# Mutating a minibinder against a LAGLIDADG homing endonuclease domain protein

Target, a bacterial homing endonuclease LAGLIDADG domain-containing protein: MSKNVSHADNQQERLRLEGWISGFVDGEGCFTISIIRNPYGWQVFPEFVVSQGEKSRAALKKIENFFGCGYINLNTRRDNHHEQMLKYCVRSIQDLNDAIIPFFEVNKLKTYKQKDFQVFRKVIRLMTQKKHRTEKGLDKIRSLLQTMNRRKCKVLKSSETIRRTDILSENIVRSSRRREG

Starting binder, 65 residues: MSDDEVELSPEDKERKKAIRKEFRKRREELKKESGNDQEKLLKLQYEMADANFEFISEVKEKNAQ

Modelled complex:
């Protein structure tokens, strides 16, 4: 009948997870931003992802519970019956701005992903101000994304992202933007 | 099964959603008062994490009965 669980145990679990999550994301996490052209205009889709094999489901569940947002999905490439990968994903602009970004501002990444995070944060901030709905703001996001394209984050090379980048390059020929080839 | 996996009843799933909704509301209020103050947002995130882990502990205790 009693529901008096130990608050010290919950607090201690949270503290242990801070360093563990940062290290986990340095290894398995990714900050991505895709720009998609559709009949309604250009859409910006940011995502924070942590990928793991099925045996590590409990680890992703702990991360999900820690952030209190996002969800865990099977890998979207289910056409291959050998796929046993899980993804913890956060796509909501509000959840990214209010939970993900504050955490990594304090718990800084130790790998090259720190620079990807800094770009990601700038894009999310522009999006919370709805600047991605203006041509000037979208151009700024495009410029920021080019600094991310050097990174070794596999999610940035999805076929959707690559296809949209190709379309964007063709559409902006008369803007005199340089082709980086 | 994995060692931290907990089965959630439909009622537990609704409780989980309610926790998320309450903290999103609190985040919106915090942003109105203090903008994107990162330290305050992170402190609220820790409160949410504590609430989520307490919720999981309660479900584990109930399921063990």
């Amino acid at each position: 009948m009693s529901k008096n669980v130990s608050h010290a145990d919950n607090q201690q679990e949270r503290l242990r997870l801070e360093g563990w999550i940062s290290g986990f994301v340095d290894g398995e996490g990714c900050f991505t931003i895709s720009i998609i052209r559709n009949p309604y205009g250009w859409q910006v889709f940011p995502e924070f992802v942590v990928s793991q094999g099925e045996k590590s489901r409990a680890a992703l569940k702990k991360i999900e519970n820690f952030f209190g947002c996002g969800y865990i999905n099977l890998n979207t490439r289910r056409d291959n019956h050998h796929e046993q990968m899980l993804k913890y994903c956060v796509r909501s602009i509000q959840d990214l701005n209010d939970a993900i970004i504050p955490f990594f501002e304090v718990n800084k990444l130790k790998t090259y992903k720190q620079k990807d995070f800094q770009v990601f944060r700038k894009v999310i901030r522009l999006m919370t101000q709805k600047k991605h709905r203006t041509e000037k703001g979208l151009d700024k996001i495009r410029s920021l994304l080019q600094t991310m394209n050097r990174r070794k984050c596999k999610v940035l090379k999805s076929s959707e992202t690559i296809r949209r980048t190709d379309i964007l390059s063709e559409n902006i020929v008369r803007s005199s933007r340089r082709r980086e080839g | 099964m994995s060692d931290d996996e907990v089965e959630l009843s439909p009622e537990d799933k609704e409780r989980k959603k309610a926790i998320r909704k309450e903290f999103r509301k609190r985040r919106e209020e915090l942003k109105k008062e203090s903008g994107n103050d990162q330290e305050k947002l992170l402190k609220l995130q820790y409160e949410m994490a504590d609430a989520n882990f307490e919720f999981i502990s309660e479900v584990k205790e109930k399921n063990a009965q």

The mostly helical target site has a hydrophobic patch (Phe66, Phe67, Pro102, Phe103), a loop from Gly68 to Gly70, and charged residues including Arg14, Glu64 and Asp98. The binder's second helix covers the patch, while its first supplies salt bridges.

All structures and outcomes here are computed, with no assay behind them. Each binder mutant is made from and compared with the baseline, the best design so far.

## p.Leu42Phe

How does an aromatic ring fare here?

Prediction: p.Leu42Phe is predicted to diminish binding greatly. Both side chains reach from the second helix to target Pro102, Phe103 and Val106, so the ring finds no new partner and may be too bulky. Binder Lys16 also loses its salt bridge to target Glu64. Leucine stays.

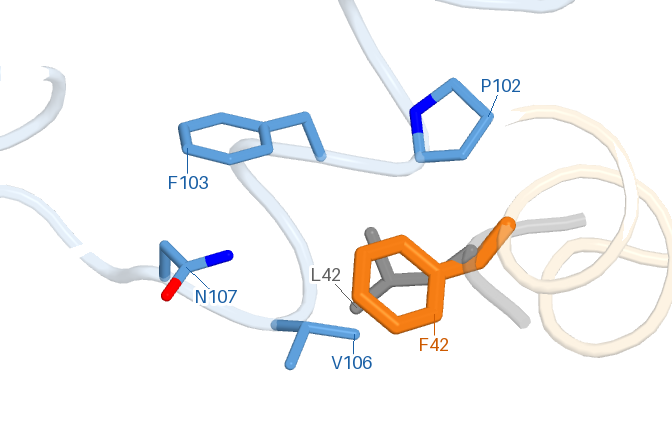
p.Leu42Phe, with the old side chain gray, the new one orange, and target Pro102, Phe103 and Val106 blue. These views use one predicted model apiece and draw its polar contacts as dashes; the description keeps to bonds found in a majority of the models.

## p.Gln38Thr

What does a shorter polar side chain do?

Prediction: p.Gln38Thr is computed to be favorable and joins the baseline. Early in the second helix, threonine keeps glutamine's packing against target Pro102 and Glu105 and adds a hydrogen bond to that glutamate, plausibly explaining the gain.

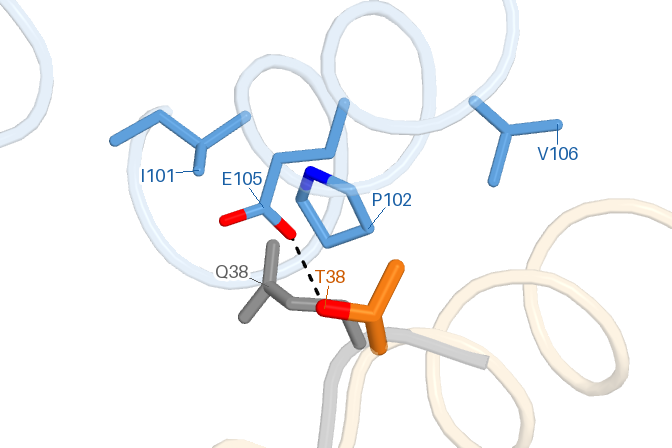
p.Gln38Thr beside target Pro102 and Glu105.

## p.Asp4Asn, p.Glu5Asp and p.Met48Gln

What follows from changing the N-terminal loop and second helix together?

Prediction: The mutant is about level by the score and is not kept. Binder residue 4 trades packing against target Lys62 for a hydrogen bond to target Asn65. Binder Asp5 gains a salt bridge to target Arg57 but loses a backbone bond to target Ala58, and binder Gln48 bonds to target Gly68's backbone. Salt bridges lost by binder Arg27 and Asp50 may offset the gains.

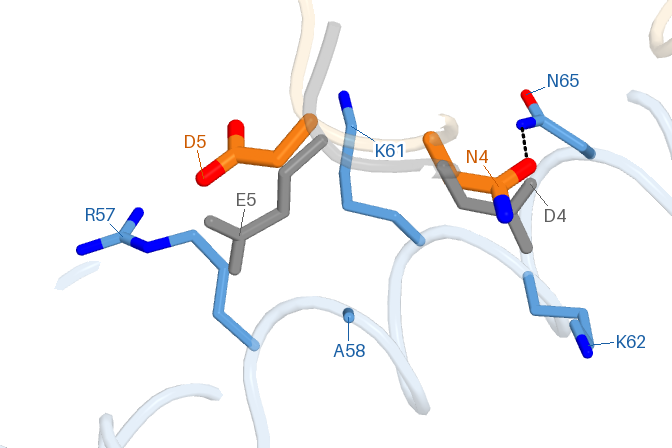
p.Asp4Asn and p.Glu5Asp with target Arg57, Lys61 and Asn65.

## p.Asp4Asn, p.Gln45Leu and p.Ile56Leu

How do two helix leucines combine with the loop asparagine?

Prediction: Predicted affinity decreases sharply, and the baseline stands. Previously, binder Asp4 lay against target Lys61 and Lys62, binder Gln45 hydrogen-bonded to the backbone of target Phe66 and Phe67, and binder Ile56 grazed target Asn65. The mutant cannot be placed reliably, so contacts cannot explain the loss.

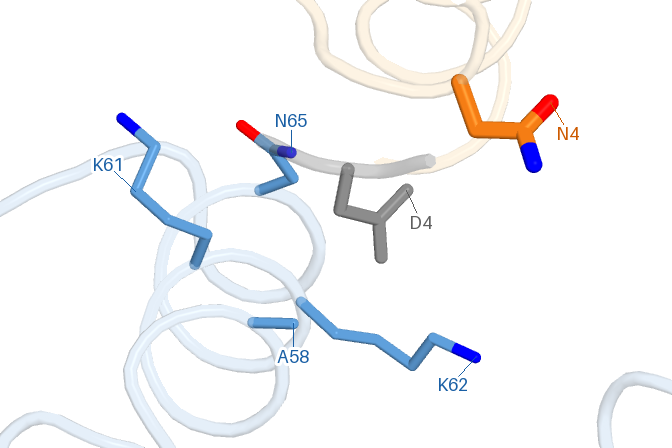
p.Asp4Asn, overlaid on the earlier pose, near target Lys61, Lys62 and Asn65.

## p.Asp4Asn, p.Ser34His, p.Gln45Leu and p.Met48Gln

What happens when earlier mutations are regrouped with a histidine?

Prediction: This set is predicted to boost binding and becomes the baseline. Binder Leu45 exchanges glutamine's backbone bonds for packing against target Phe66, Phe67 and Phe103, rings that suit a hydrocarbon. Binder Gln48 keeps methionine's contact with target Gly68 and adds a backbone hydrogen bond. Binder Asn4 and His34 have no stable partners, and binder Arg27 loses its salt bridges. The gain probably comes from positions 45 and 48, though neither is isolated.

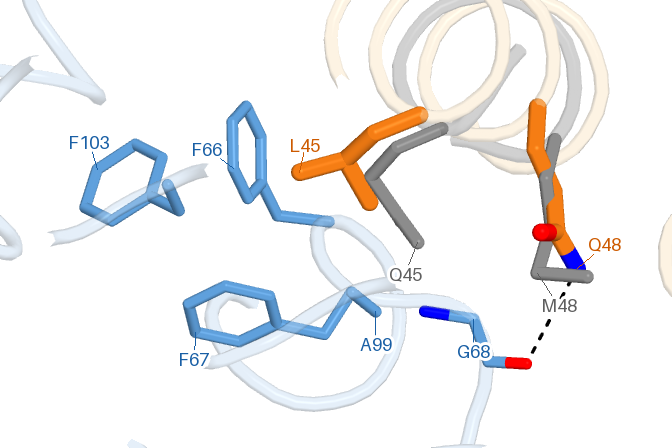
p.Gln45Leu and p.Met48Gln with target Phe66, Phe67, Gly68 and Phe103.

## p.Arg20Gln, p.Leu41Gln, p.Gln48Met and p.Ala49Leu

What comes of redistributing polar and nonpolar groups?

Prediction: The mutant is far inferior by the score and is dropped. Binder Arg20 paired with target Glu64 and gripped the target's Gly68 to Gly70 loop, which glutamine only brushes. Binder Gln41 bonds to target Asn97's backbone but gives up leucine's packing against target Asp98. Binder Met48 loses the bond to target Gly68, while binder residue 49 still meets target Phe66. Several losses may contribute.

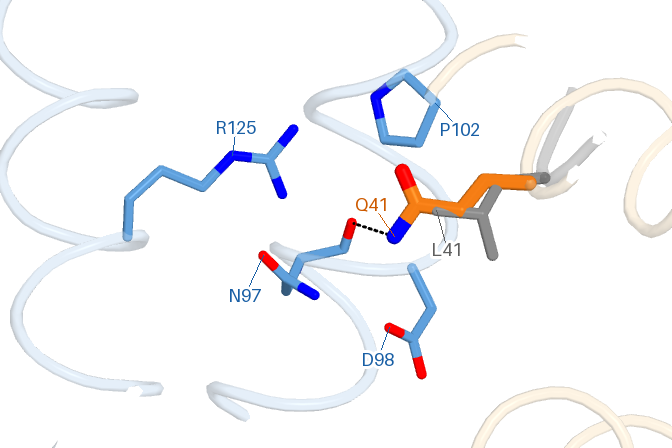
p.Leu41Gln with target Asn97, Asp98 and Pro102.

## p.Arg24Lys

Does the kind of positive side chain matter here?

Prediction: p.Arg24Lys is computed to be roughly neutral and is not adopted. In the first helix, arginine's salt bridge to target Asp95 gives way to a faint contact with target Gln94, suggesting that the bridge contributes little.

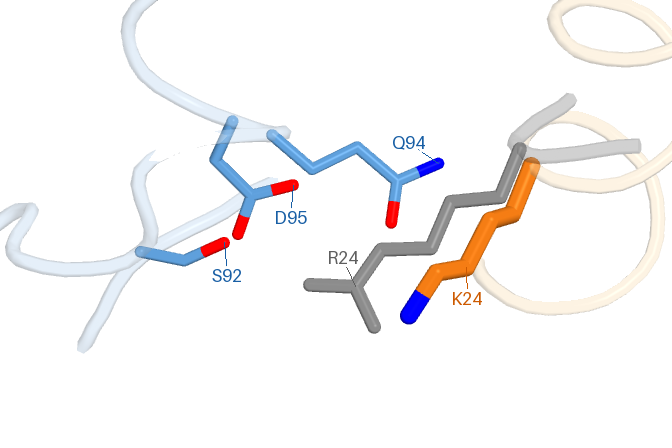
p.Arg24Lys near target Gln94 and Asp95.

## p.Ser2Asp

What does another acid near the N terminus do?

Prediction: With p.Ser2Asp, predicted affinity hardly moves. Neither residue steadily engages the target from this loop, and serine stays.

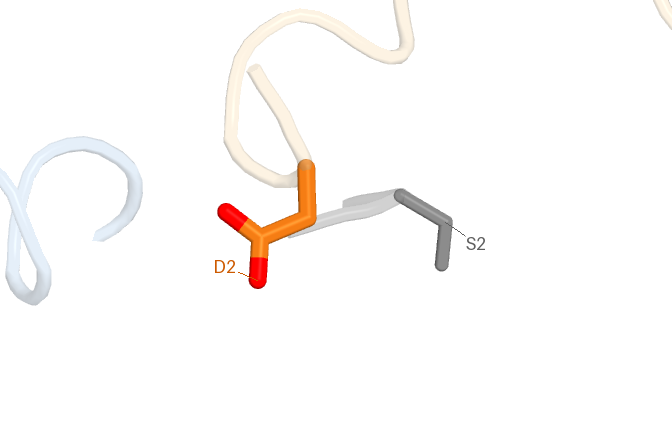
p.Ser2Asp, with the old binder overlaid on the new pose and no target residue nearby.

## p.Arg24Glu, p.Glu28Gln and p.Leu41Ala

How do altered charges and a trimmed leucine fare?

Prediction: The combination is computed to be strongly unfavorable and is discarded. In the baseline, binder Arg24 pairs with target Asp95, binder Glu28 hydrogen-bonds to target Gln94, and binder Leu41 covers target Asp98 and Pro102. Charge repulsion and lost packing are possible causes, but the mutant has no dependable pose to confirm either.

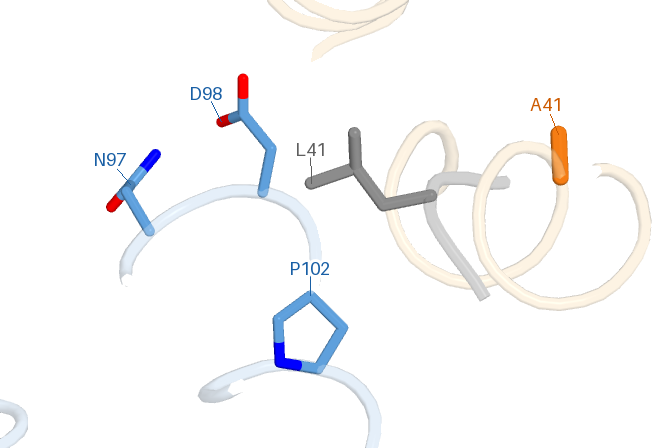
p.Leu41Ala, overlaid on the earlier pose, with target Asp98 and Pro102.

## p.Arg20Ser, p.Asn36Ser, p.Asn52Gln and p.Phe53Tyr

What do new hydroxyls and a longer amide do?

Prediction: Predicted affinity decreases steeply, so none is kept. Binder Ser20 loses arginine's hold on target Glu64 and the nearby loop, and binder Gln52 loses the backbone bond to target Asn65. Binder Tyr53 leaves phenylalanine's seat on target Leu17, Asn65 and Phe66. Binder Ser36 still bonds to target Asn97 but parts from target Arg125. No single cause is isolated.

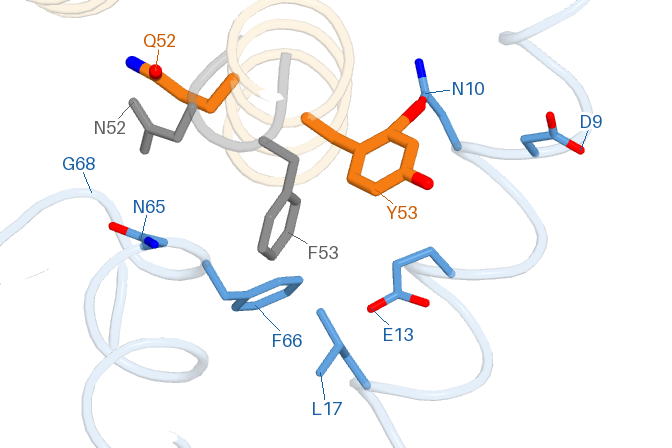
p.Phe53Tyr and p.Asn52Gln with target Leu17, Asn65 and Phe66.

## p.Glu28Lys

What does reversing this first-helix charge do?

Prediction: p.Glu28Lys is about equal by the score, and glutamate stays. Lysine removes a like-charge approach to target Asp98, but also a hydrogen bond to target Gln94, and binder Arg24 loses its salt bridge. These effects may cancel.

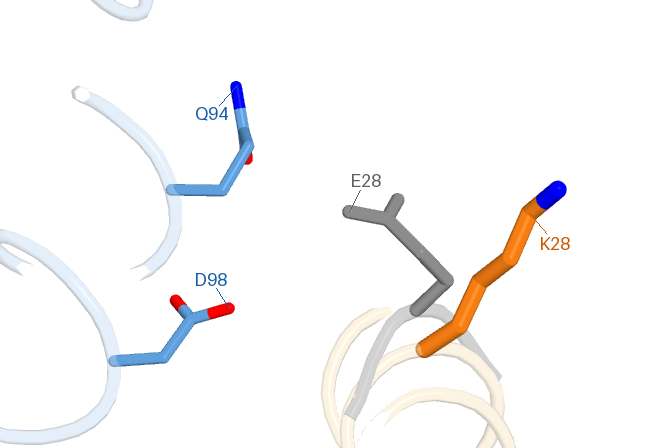
p.Glu28Lys near target Gln94 and Asp98.

## p.Glu14Ala

Does shortening this glutamate matter?

Prediction: p.Glu14Ala leaves predicted affinity essentially unchanged and is not retained. This first-helix position has no lasting target contact before or after.

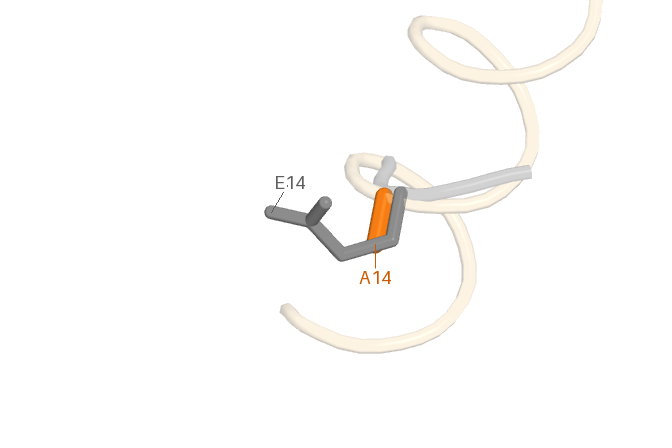
p.Glu14Ala, with no target residue close enough to show.

## p.Lys31His, p.Tyr46Glu and p.Asn52Tyr

What if one ring is removed and others are added?

Prediction: The mutant is inferior by the score, and the baseline holds. Binder His31 loses lysine's salt bridge to target Asp98. Binder Glu46 pairs with target Arg14, but forfeits tyrosine's packing against target Phe66 and faces a like charge in target Glu18, formerly a hydrogen-bond partner. Binder Tyr52 touches target Asn65 without asparagine's backbone bond. The new salt bridge apparently cannot compensate.

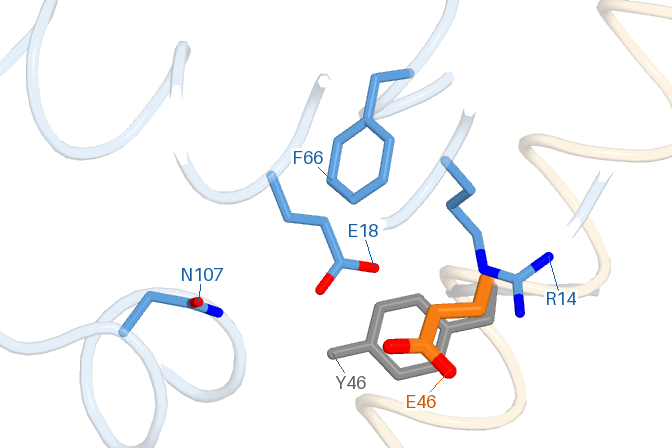
p.Tyr46Glu with target Arg14, Glu18 and Phe66.

## p.Leu42Gln, p.Asp50Tyr and p.Phe53Gln

How does the second helix respond to glutamines and a tyrosine?

Prediction: These mutations are predicted to diminish binding greatly and are set aside. The pose shifts. Binder Gln42 leaves target Phe103 and bonds to target Asn107, binder Tyr50 loses aspartate's salt bridge to target Arg14, and binder Gln53 merely skims target Asn65 and Phe66. Reduced hydrophobic packing is a likely cause.

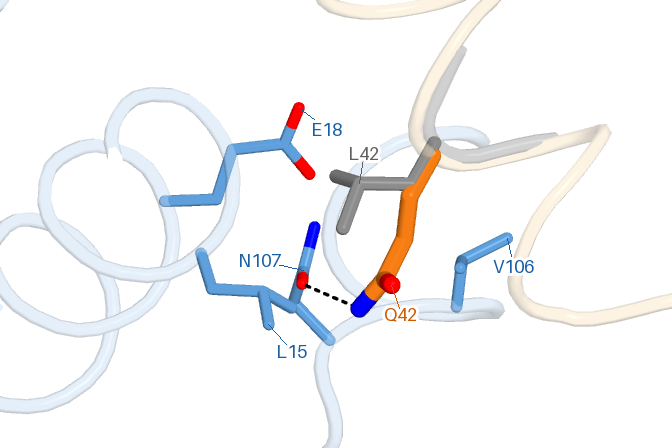
p.Leu42Gln, with the old binder overlaid on the new pose, near target Glu18, Val106 and Asn107.

## p.Glu5Asp, p.Arg24Lys and p.Arg26Lys

What do charge-preserving swaps do together?

Prediction: Predicted affinity increases, and the mutant becomes the baseline. Binder residue 5, previously unengaged, settles against target Arg57 and Ala58, while binder Asn4 meets target Lys61 and Lys62 and hydrogen-bonds to target Asn65. Binder Lys24 loses the bridge to target Asp95, and binder residue 26 remains unpartnered. Loop docking may explain the gain, though p.Glu5Asp is never isolated and also appears in a neutral mutant.

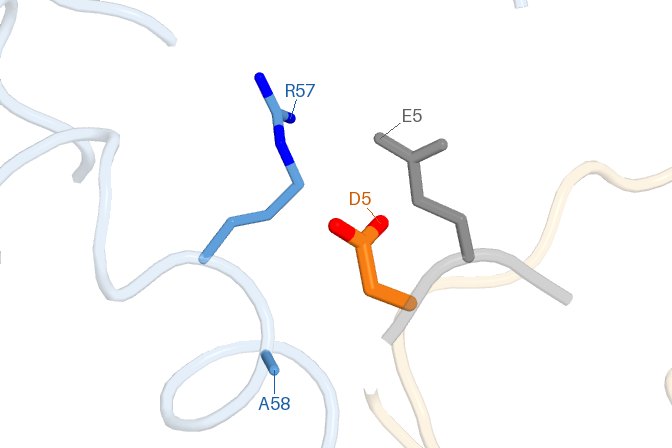
p.Glu5Asp with target Arg57 and Ala58.

## The resulting design

The best design overall, far superior to the start by the score: MSDNDVELSPEDKERKKAIRKEFKKKREELKKEHGNDTEKLLKLLYEQADANFEFISEVKEKNAQ

It carries p.Asp4Asn, p.Glu5Asp, p.Arg24Lys, p.Arg26Lys, p.Ser34His, p.Gln38Thr, p.Gln45Leu and p.Met48Gln.

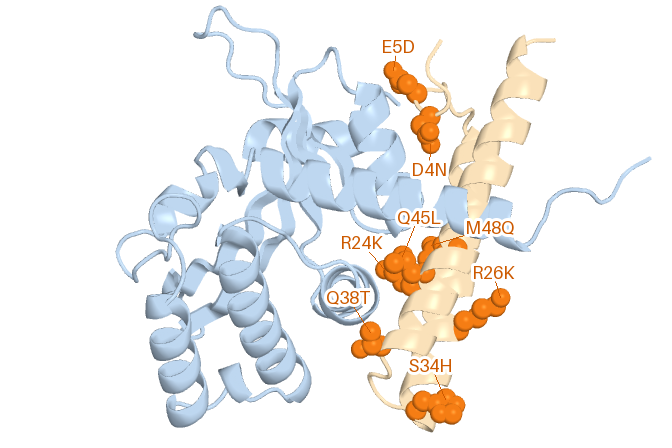
The final complex, with the target pale blue, the binder pale orange and mutated side chains as orange spheres.

## What this target wants

The predictions favor a hydrophobic binder face of Leu41, Leu42, Leu45, Ala49 and Phe53 over the target's phenylalanines and Pro102. Around it, they favor hydrogen bonds from binder Thr38, Tyr46, Gln48 and Asn52 to target Glu105, Glu18, Gly68 and Asn65, respectively, and salt bridges from binder Arg20 and Lys31 to target Glu64 and Asp98. Short polar residues at binder positions 4 and 5 may help seat the loop. Only binder Thr38 is shown to help as a single change.

The predictions disfavor phenylalanine at binder position 42, and combinations that shrink the hydrophobic face, make it polar or remove those polar anchors. The single changes tried at binder positions 2, 14, 24 and 28 matter little.